Scientist: The target is 3-dehydroquinate dehydratase from Bacillota: MAEAAAAVGLWLAVVNGPNLGRLGRREPGIYGTESWEAIQARLERWWRPRGVALEFFQSNHEGRLVDYLEAAADRGCGGVALNPGALTHQSYVLADCLRALPMPVVEVHLSNIFAREDFRARSLTAPAAWGQVSGLGWLGYHLALEALWRRQRPGGEAEA

The starting minibinder is: SDDDDDGRLVVVEVFIDDDGDEVLIVKVKRGRAKPYEFEADKQLAELMNATIKILSDEGIISYEVKIRKKKDGFIQIEVEELN

Here is the predicted structure of the unmutated complex.
Amino acid sequence: MAEAAAAVGLWLAVVNGPNLGRLGRREPGIYGTESWEAIQARLERWWRPRGVALEFFQSNHEGRLVDYLEAAADRGCGGVALNPGALTHQSYVLADCLRALPMPVVEVHLSNIFAREDFRARSLTAPAAWGQVSGLGWLGYHLALEALWRRQRPGGEAEA
Amino acid sequence: SDDDDDGRLVVVEVFIDDDGDEVLIVKVKRGRAKPYEFEADKQLAELMNATIKILSDEGIISYEVKIRKKKDGFIQIEVEELN
Repeated sequence: MAEAAAAVGLWLAVVNGPNLGRLGRREPGIYGTESWEAIQARLERWWRPRGVALEFFQSNHEGRLVDYLEAAADRGCGGVALNPGALTHQSYVLADCLRALPMPVVEVHLSNIFAREDFRARSLTAPAAWGQVSGLGWLGYHLALEALWRRQRPGGEAEA
Repeated sequence: SDDDDDGRLVVVEVFIDDDGDEVLIVKVKRGRAKPYEFEADKQLAELMNATIKILSDEGIISYEVKIRKKKDGFIQIEVEELN
């Protein structure tokens, strides 16, 4: 994996939790059938010319996700697009990690969770996040990165 | 065939809900994405236009996007393709 962090640019992480390493493979009904690797390449192509470095991480292991996020924070990560998978409903450990991170997190869900009226109330991780994107399949990562970029770019937030 | 028949639908709703959250909803049917000047919070408007552009670049022409900004600053973007 290419390391993030051009010294003068923003770097963002895209992090997938359990069972999301095979994202896009043979899943009907999701926007496109692109593999996780193809999605990474599309995101890289869009964001690199904009001065944003991306780092991608996926693990089926709760502790490795926590270790990665803490290390990313220590390396100056500017924000995280996180799809926590099933950990959304189960991981107090991940939720505590997210609350302690110094950079904003946008939670991504591939399916339209909007039909579940109380999903945020049942999510352990969403309250620790800055925002949430759902219903777009893989494009949700792109939108999360867009929101993070607009928040974190130099001078962007201060514009009147 | 042209747009006069029924080819395009664009519905825009902007409101403050009962919780005080600002909500921007755009529904497009068979439309091309265009920048819109929304009477909404600047951040919401910019995110909505960015979302519409991403959908258009991917060839998605029928959709509903809802963006909500909670009072504490939490941003929620929900998208559904309409087909």

How does it sit?

Colleague: The structures and binding effects here are all computed predictions, not measurements. The binder's fourth strand pairs with the target's backbone, Ile75, Ile77 and Val79 hydrogen-bonding along target Trp130, Gln132 and Ser134. Its helix lies across target Leu143, flanked by salt bridges from binder Glu46 and Glu58 to target Arg150 and Arg42.

Scientist: Verdict on the first trial, p.Lys66Phe/p.Val79Trp?

Colleague: Detrimental, as predicted. Binder Phe66 reaches target Arg116, and Trp79 adds target Gly135 and Leu139, but the binder's helix loses contacts. The bulky tryptophan may displace it.

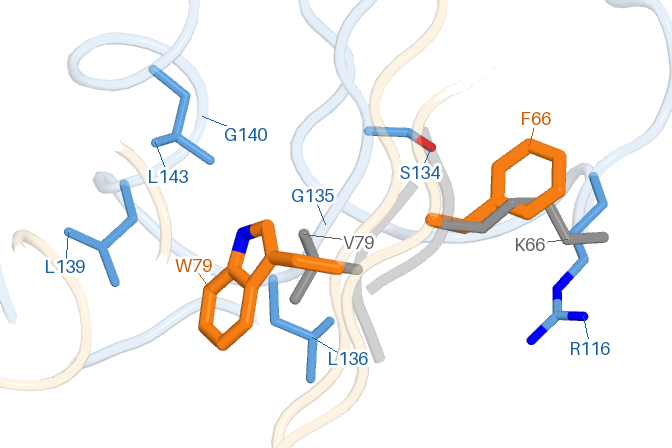
Close-up of p.Lys66Phe/p.Val79Trp with target Arg116, Leu136 and Leu139, old side chains gray, new ones orange and target residues blue. Only one of the repeated predictions is pictured each time, with dashes for its possible hydrogen bonds; only those that persist from model to model count as bonds in the text.

Scientist: p.Ile75Leu/p.Glu78Ile would impair recognition of the target. True?

Colleague: Not true; predicted recognition improves, making this the running best. Binder Leu75 keeps the strand pairing, while Ile78 brushes target Ala115 as well as Ser134. Isoleucine may suit this strand better than glutamate, though neither mutation is isolated.

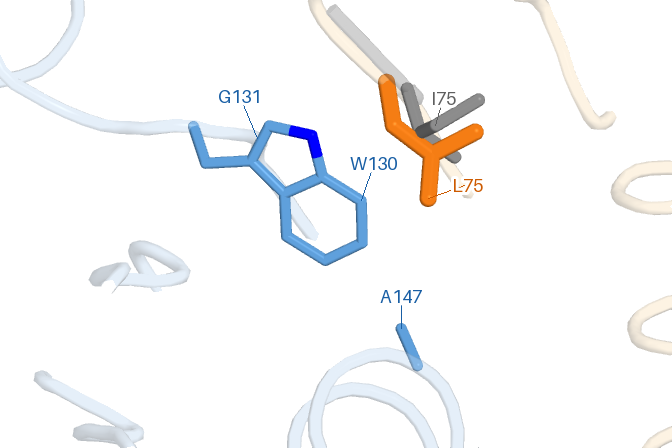
Binder p.Ile75Leu with target Trp130, Gly131 and Ala147.

Scientist: What does p.Ala50Gly/p.Glu80Arg do to binding?

Colleague: It greatly weakens predicted binding, leaving no reliable placement. Binder Ala50 previously rested against target Glu146, and Glu80 against target Phe114. Removing a methyl group and reversing a charge cannot be judged separately here.

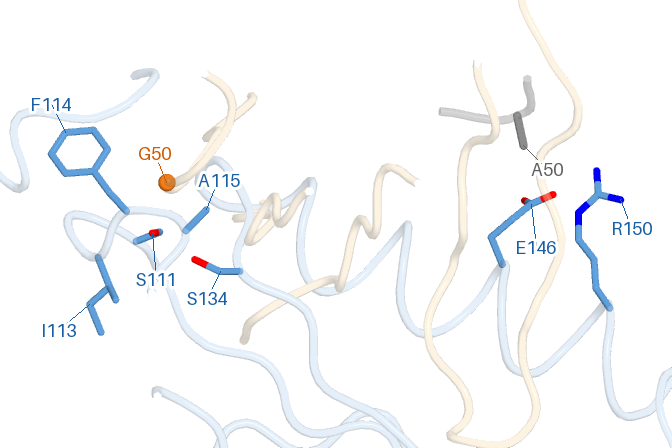
Binder p.Ala50Gly, overlaid on the earlier pose, with target Glu146 and Arg150.

Scientist: Verdict on p.Ala50Tyr/p.Phe74Ile?

Colleague: Strongly detrimental in the prediction, with the binder's position uncertain. Its Phe74 ring had nestled among target Arg120, Ala126 and Ala129 through Gln132. Isoleucine may fill that space poorly, or tyrosine may crowd the helix.

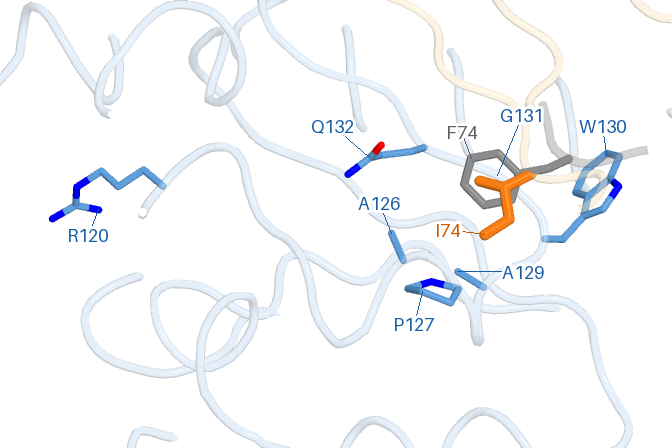
Binder p.Phe74Ile with target Arg120, Ala126 and Trp130.

Scientist: p.Glu58Leu/p.Ile77Ser would impair recognition. True?

Colleague: True, severely, and no convincing complex is predicted. Leucine cannot keep binder Glu58's salt bridge to target Arg42, and small, polar serine probably covers target Val133 less well than Ile77.

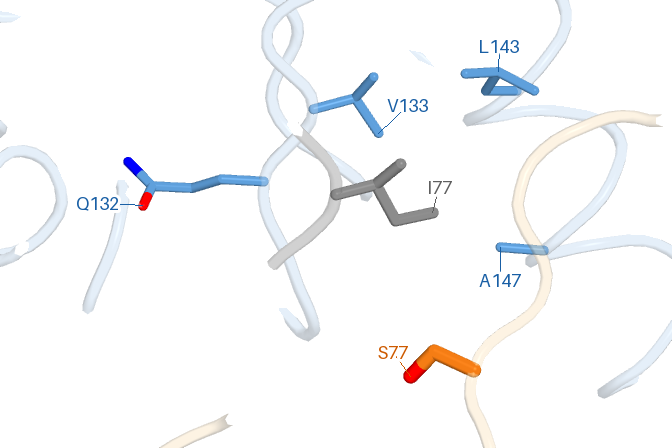
Binder p.Ile77Ser, overlaid on the earlier pose, with target Val133 and Leu143.

Scientist: What does p.Ala50Tyr/p.Glu81Lys do to binding?

Colleague: It weakens predicted binding. Binder Tyr50 hydrogen-bonds to target His142 and Glu146, but Lys81 loses glutamate's faint contacts, and binder Glu46 loses its salt bridge to target Arg153. Accommodating tyrosine may shift the helix.

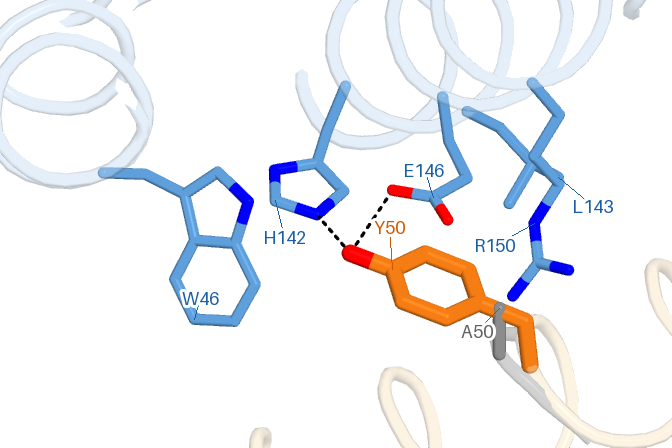
Binder p.Ala50Tyr with target His142, Leu143 and Glu146.

Scientist: Verdict on p.Arg68Lys/p.Ile77Val?

Colleague: Predicted to be detrimental. Although still positive, binder Lys68 loses arginine's salt bridge to target Glu117, perhaps through shorter reach. Binder Val77 keeps the backbone bonds and touches target Val133, but offers less nonpolar surface.

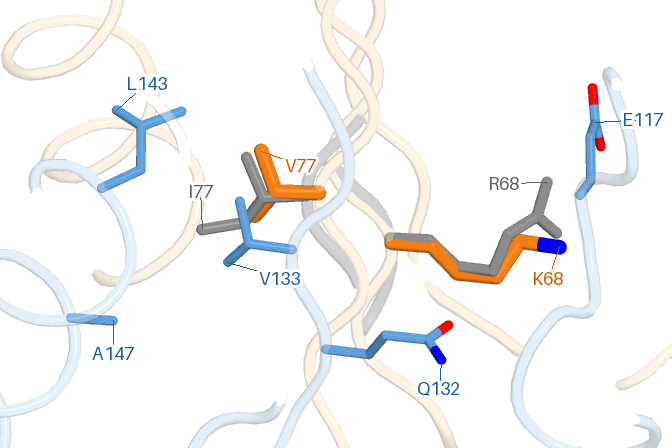
Binder p.Arg68Lys/p.Ile77Val with target Glu117 and Val133.

Scientist: p.Glu58Leu/p.Gln76Tyr would impair recognition. True?

Colleague: True, modelled recognition suffers. Binder Leu58 stays against target Trp138 without the Arg42 salt bridge. Binder Tyr76 leans on target Arg120 and Gln132 but loses glutamine's hydrogen bond to the latter. Packing apparently fails to replace those polar interactions.

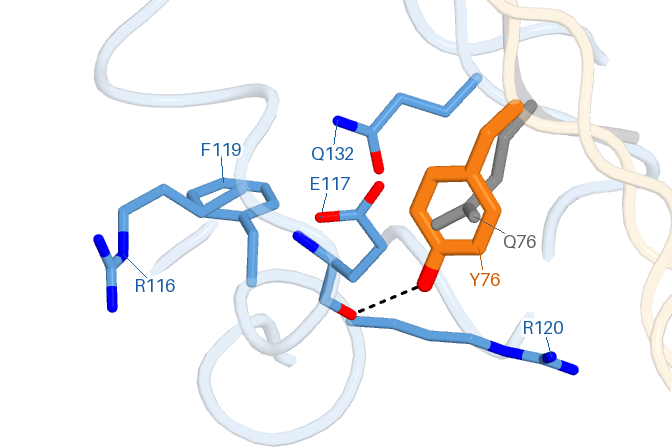
Binder p.Gln76Tyr with target Arg120 and Gln132.

Scientist: What does p.Leu47Arg/p.Glu81Asn do to binding?

Colleague: It sharply weakens predicted binding. Binder Arg47 pairs with target Glu146, but gives up leucine's contact with target Ala147 and puts positive charge beside target Arg150. Repulsion and poorer packing are plausible causes; binder position 81 remains peripheral.

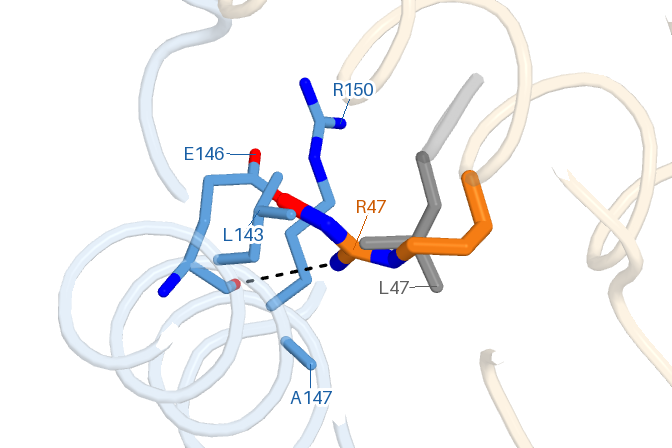
Binder p.Leu47Arg with target Glu146, Ala147 and Arg150.

Scientist: Verdict on p.Gln43Met/p.Leu47Tyr?

Colleague: Very detrimental as modelled, with no dependable arrangement. Binder Gln43 had only grazed the target, whereas Leu47 fitted against target Glu146, Ala147 and Arg150. Tyrosine may be too large there.

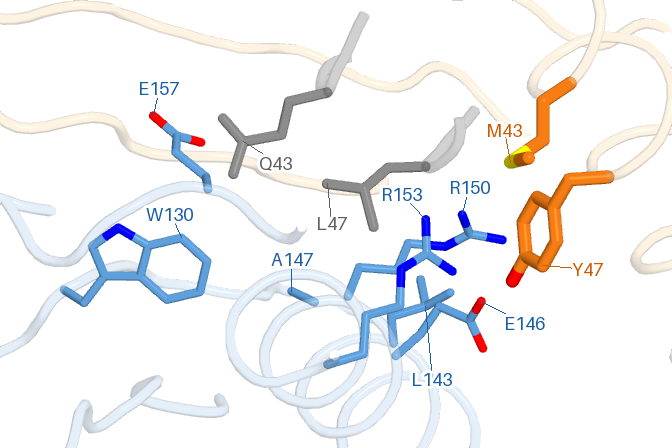
Binder p.Gln43Met/p.Leu47Tyr, overlaid on the earlier pose, with target Trp130, Ala147 and Arg150.

Scientist: p.Thr51Ile/p.Phe74His would impair recognition. True?

Colleague: Not true; predicted recognition stays about steady, and the running best stands. Binder His74 loses much of phenylalanine's packing but hydrogen-bonds to target Ala129's backbone. Binder Ile51 still touches target Leu143, and neighbouring Ile54 gains contacts. Gains and losses may cancel.

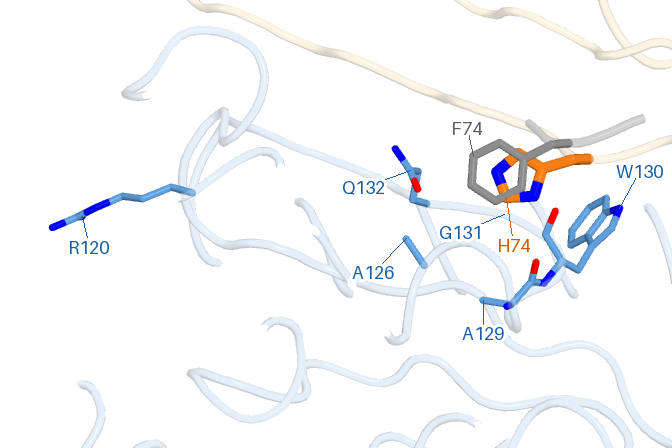
Binder p.Phe74His with target Ala129 and Trp130.

Scientist: What does p.Arg30Asp/p.Thr51Ile do to binding?

Colleague: It strengthens predicted binding, and both mutations carry forward. Binder position 30 has no stable target contact either way. Ile51 replaces threonine against target Leu143, and binder Ile54 again gains target Leu143 and Glu146. A more hydrophobic helix face may seat better, though Asp30 could contribute indirectly.

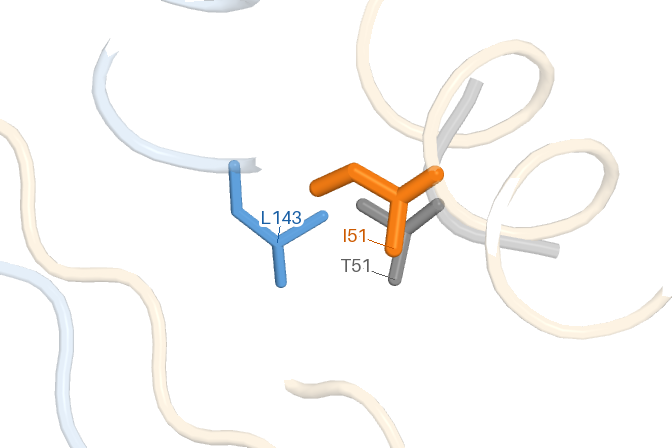
Binder p.Thr51Ile with target Leu143.

Scientist: Verdict on p.Ala50Gly/p.Ile60Val?

Colleague: Beneficial in the prediction, giving a new running best. Binder Gly50 now only skims target Glu146 and Arg150, Val60 loses a faint contact with target Leu136, and binder Ile54 reaches target Trp46. Smaller side chains may let the helix settle. This also suggests that glycine's earlier failure involved its partner, p.Glu80Arg, although the surrounding sequence differs.

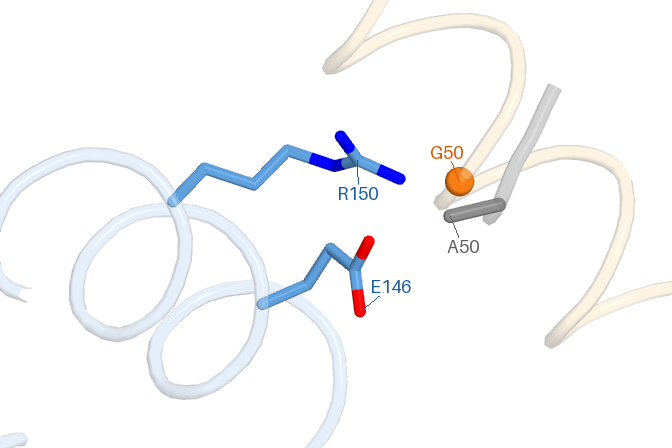
Binder p.Ala50Gly with target Glu146 and Arg150.

Scientist: p.Gln43Glu/p.Asp72Ser would impair recognition. True?

Colleague: Not true; computed recognition hardly changes, and neither mutation is kept. Binder Glu43 gains a glancing contact with target Trp130, while Ser72 loses aspartate's salt bridge to target Arg120. That loop interaction seems dispensable.

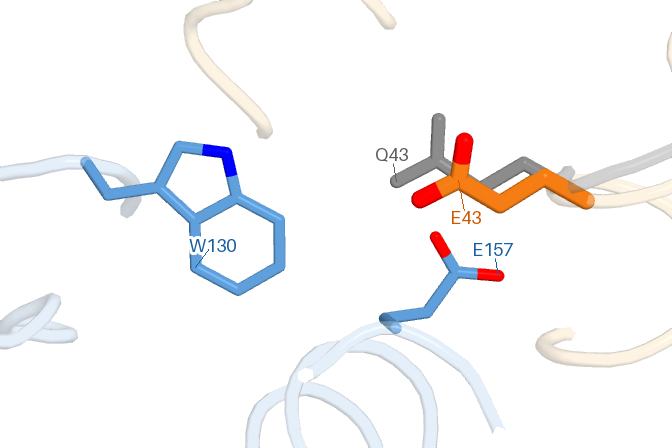
Binder p.Gln43Glu with target Trp130 and Glu157.

Scientist: What does p.Leu55Arg/p.Ile78Met do to binding?

Colleague: It weakens predicted binding greatly, leaving the placement unresolved. Binder Leu55 had bordered target Leu136 and Leu139, a greasy patch probably unsuited to arginine. Flexible methionine might also support the strand less well than binder Ile78, which rested on target Ala115.

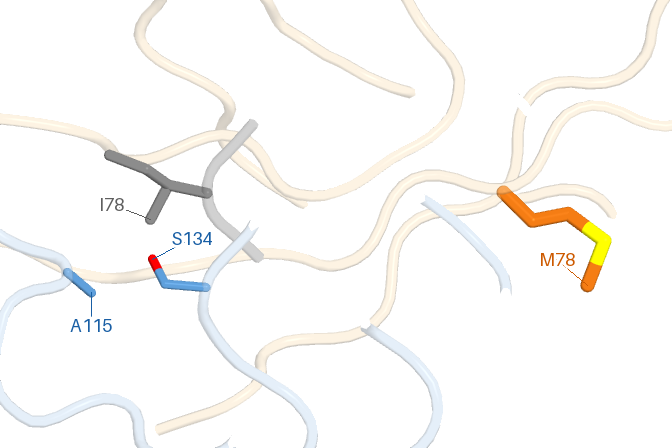
Binder p.Ile78Met, overlaid on the earlier pose, with target Ala115 and Ser134.

Scientist: Verdict on p.Glu46Asp/p.Leu75Ile?

Colleague: Neutral as modelled, so the running best stays. The shorter binder Asp46 loses salt bridges to target Arg150 and Arg153 but keeps the backbone hydrogen bond. Restoring binder Ile75 preserves strand pairing, hinting that Ile78 mattered more when positions 75 and 78 changed together.

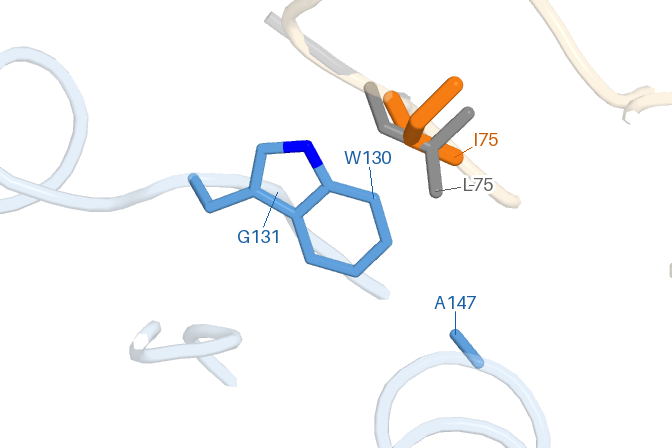
Binder p.Leu75Ile with target Trp130, Gly131 and Ala147.

Scientist: Which design is best overall?

Colleague: The one carrying p.Arg30Asp/p.Ala50Gly/p.Thr51Ile/p.Ile60Val/p.Ile75Leu/p.Glu78Ile. It is predicted to bind far better than the start, with a confidently modelled interface: SDDDDDGRLVVVEVFIDDDGDEVLIVKVKDGRAKPYEFEADKQLAELMNGIIKILSDEGVISYEVKIRKKKDGFLQIIVEELN

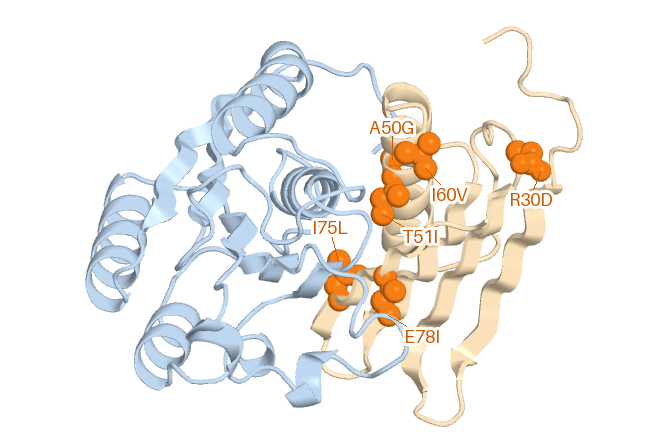
The whole final complex, target pale blue and binder pale orange, with side chains that differ from the start as orange spheres.

Scientist: What does this target want from a binder?

Colleague: The predictions favor a paired strand beside a closely fitting helix, although mutations come in pairs, so individual preferences are inferred. On the strand, aliphatic binder residues 75, 77 and 79 bond to the backbone of target Trp130, Gln132 and Ser134. Leucine or isoleucine serves at 75, with isoleucine favored at 77 and 78 and valine at 79. Binder position 74 suits an aromatic ring beside target Trp130, and Gln76 supplies a hydrogen bond to target Gln132.

On the helix, they favor hydrophobic binder Leu47, Ile51 and Ile54 over the patch around target Leu143 and Ala147, with a very small residue at binder position 50. Binder Glu58 and Arg68 seem worth keeping for target Arg42 and Glu117, whereas the salt bridges from binder positions 46 and 72 look less important. In the binder, the predictions discourage large aromatics at 47, 50 or 79, arginine at 47, 55 or 80, and anything smaller than isoleucine at 77.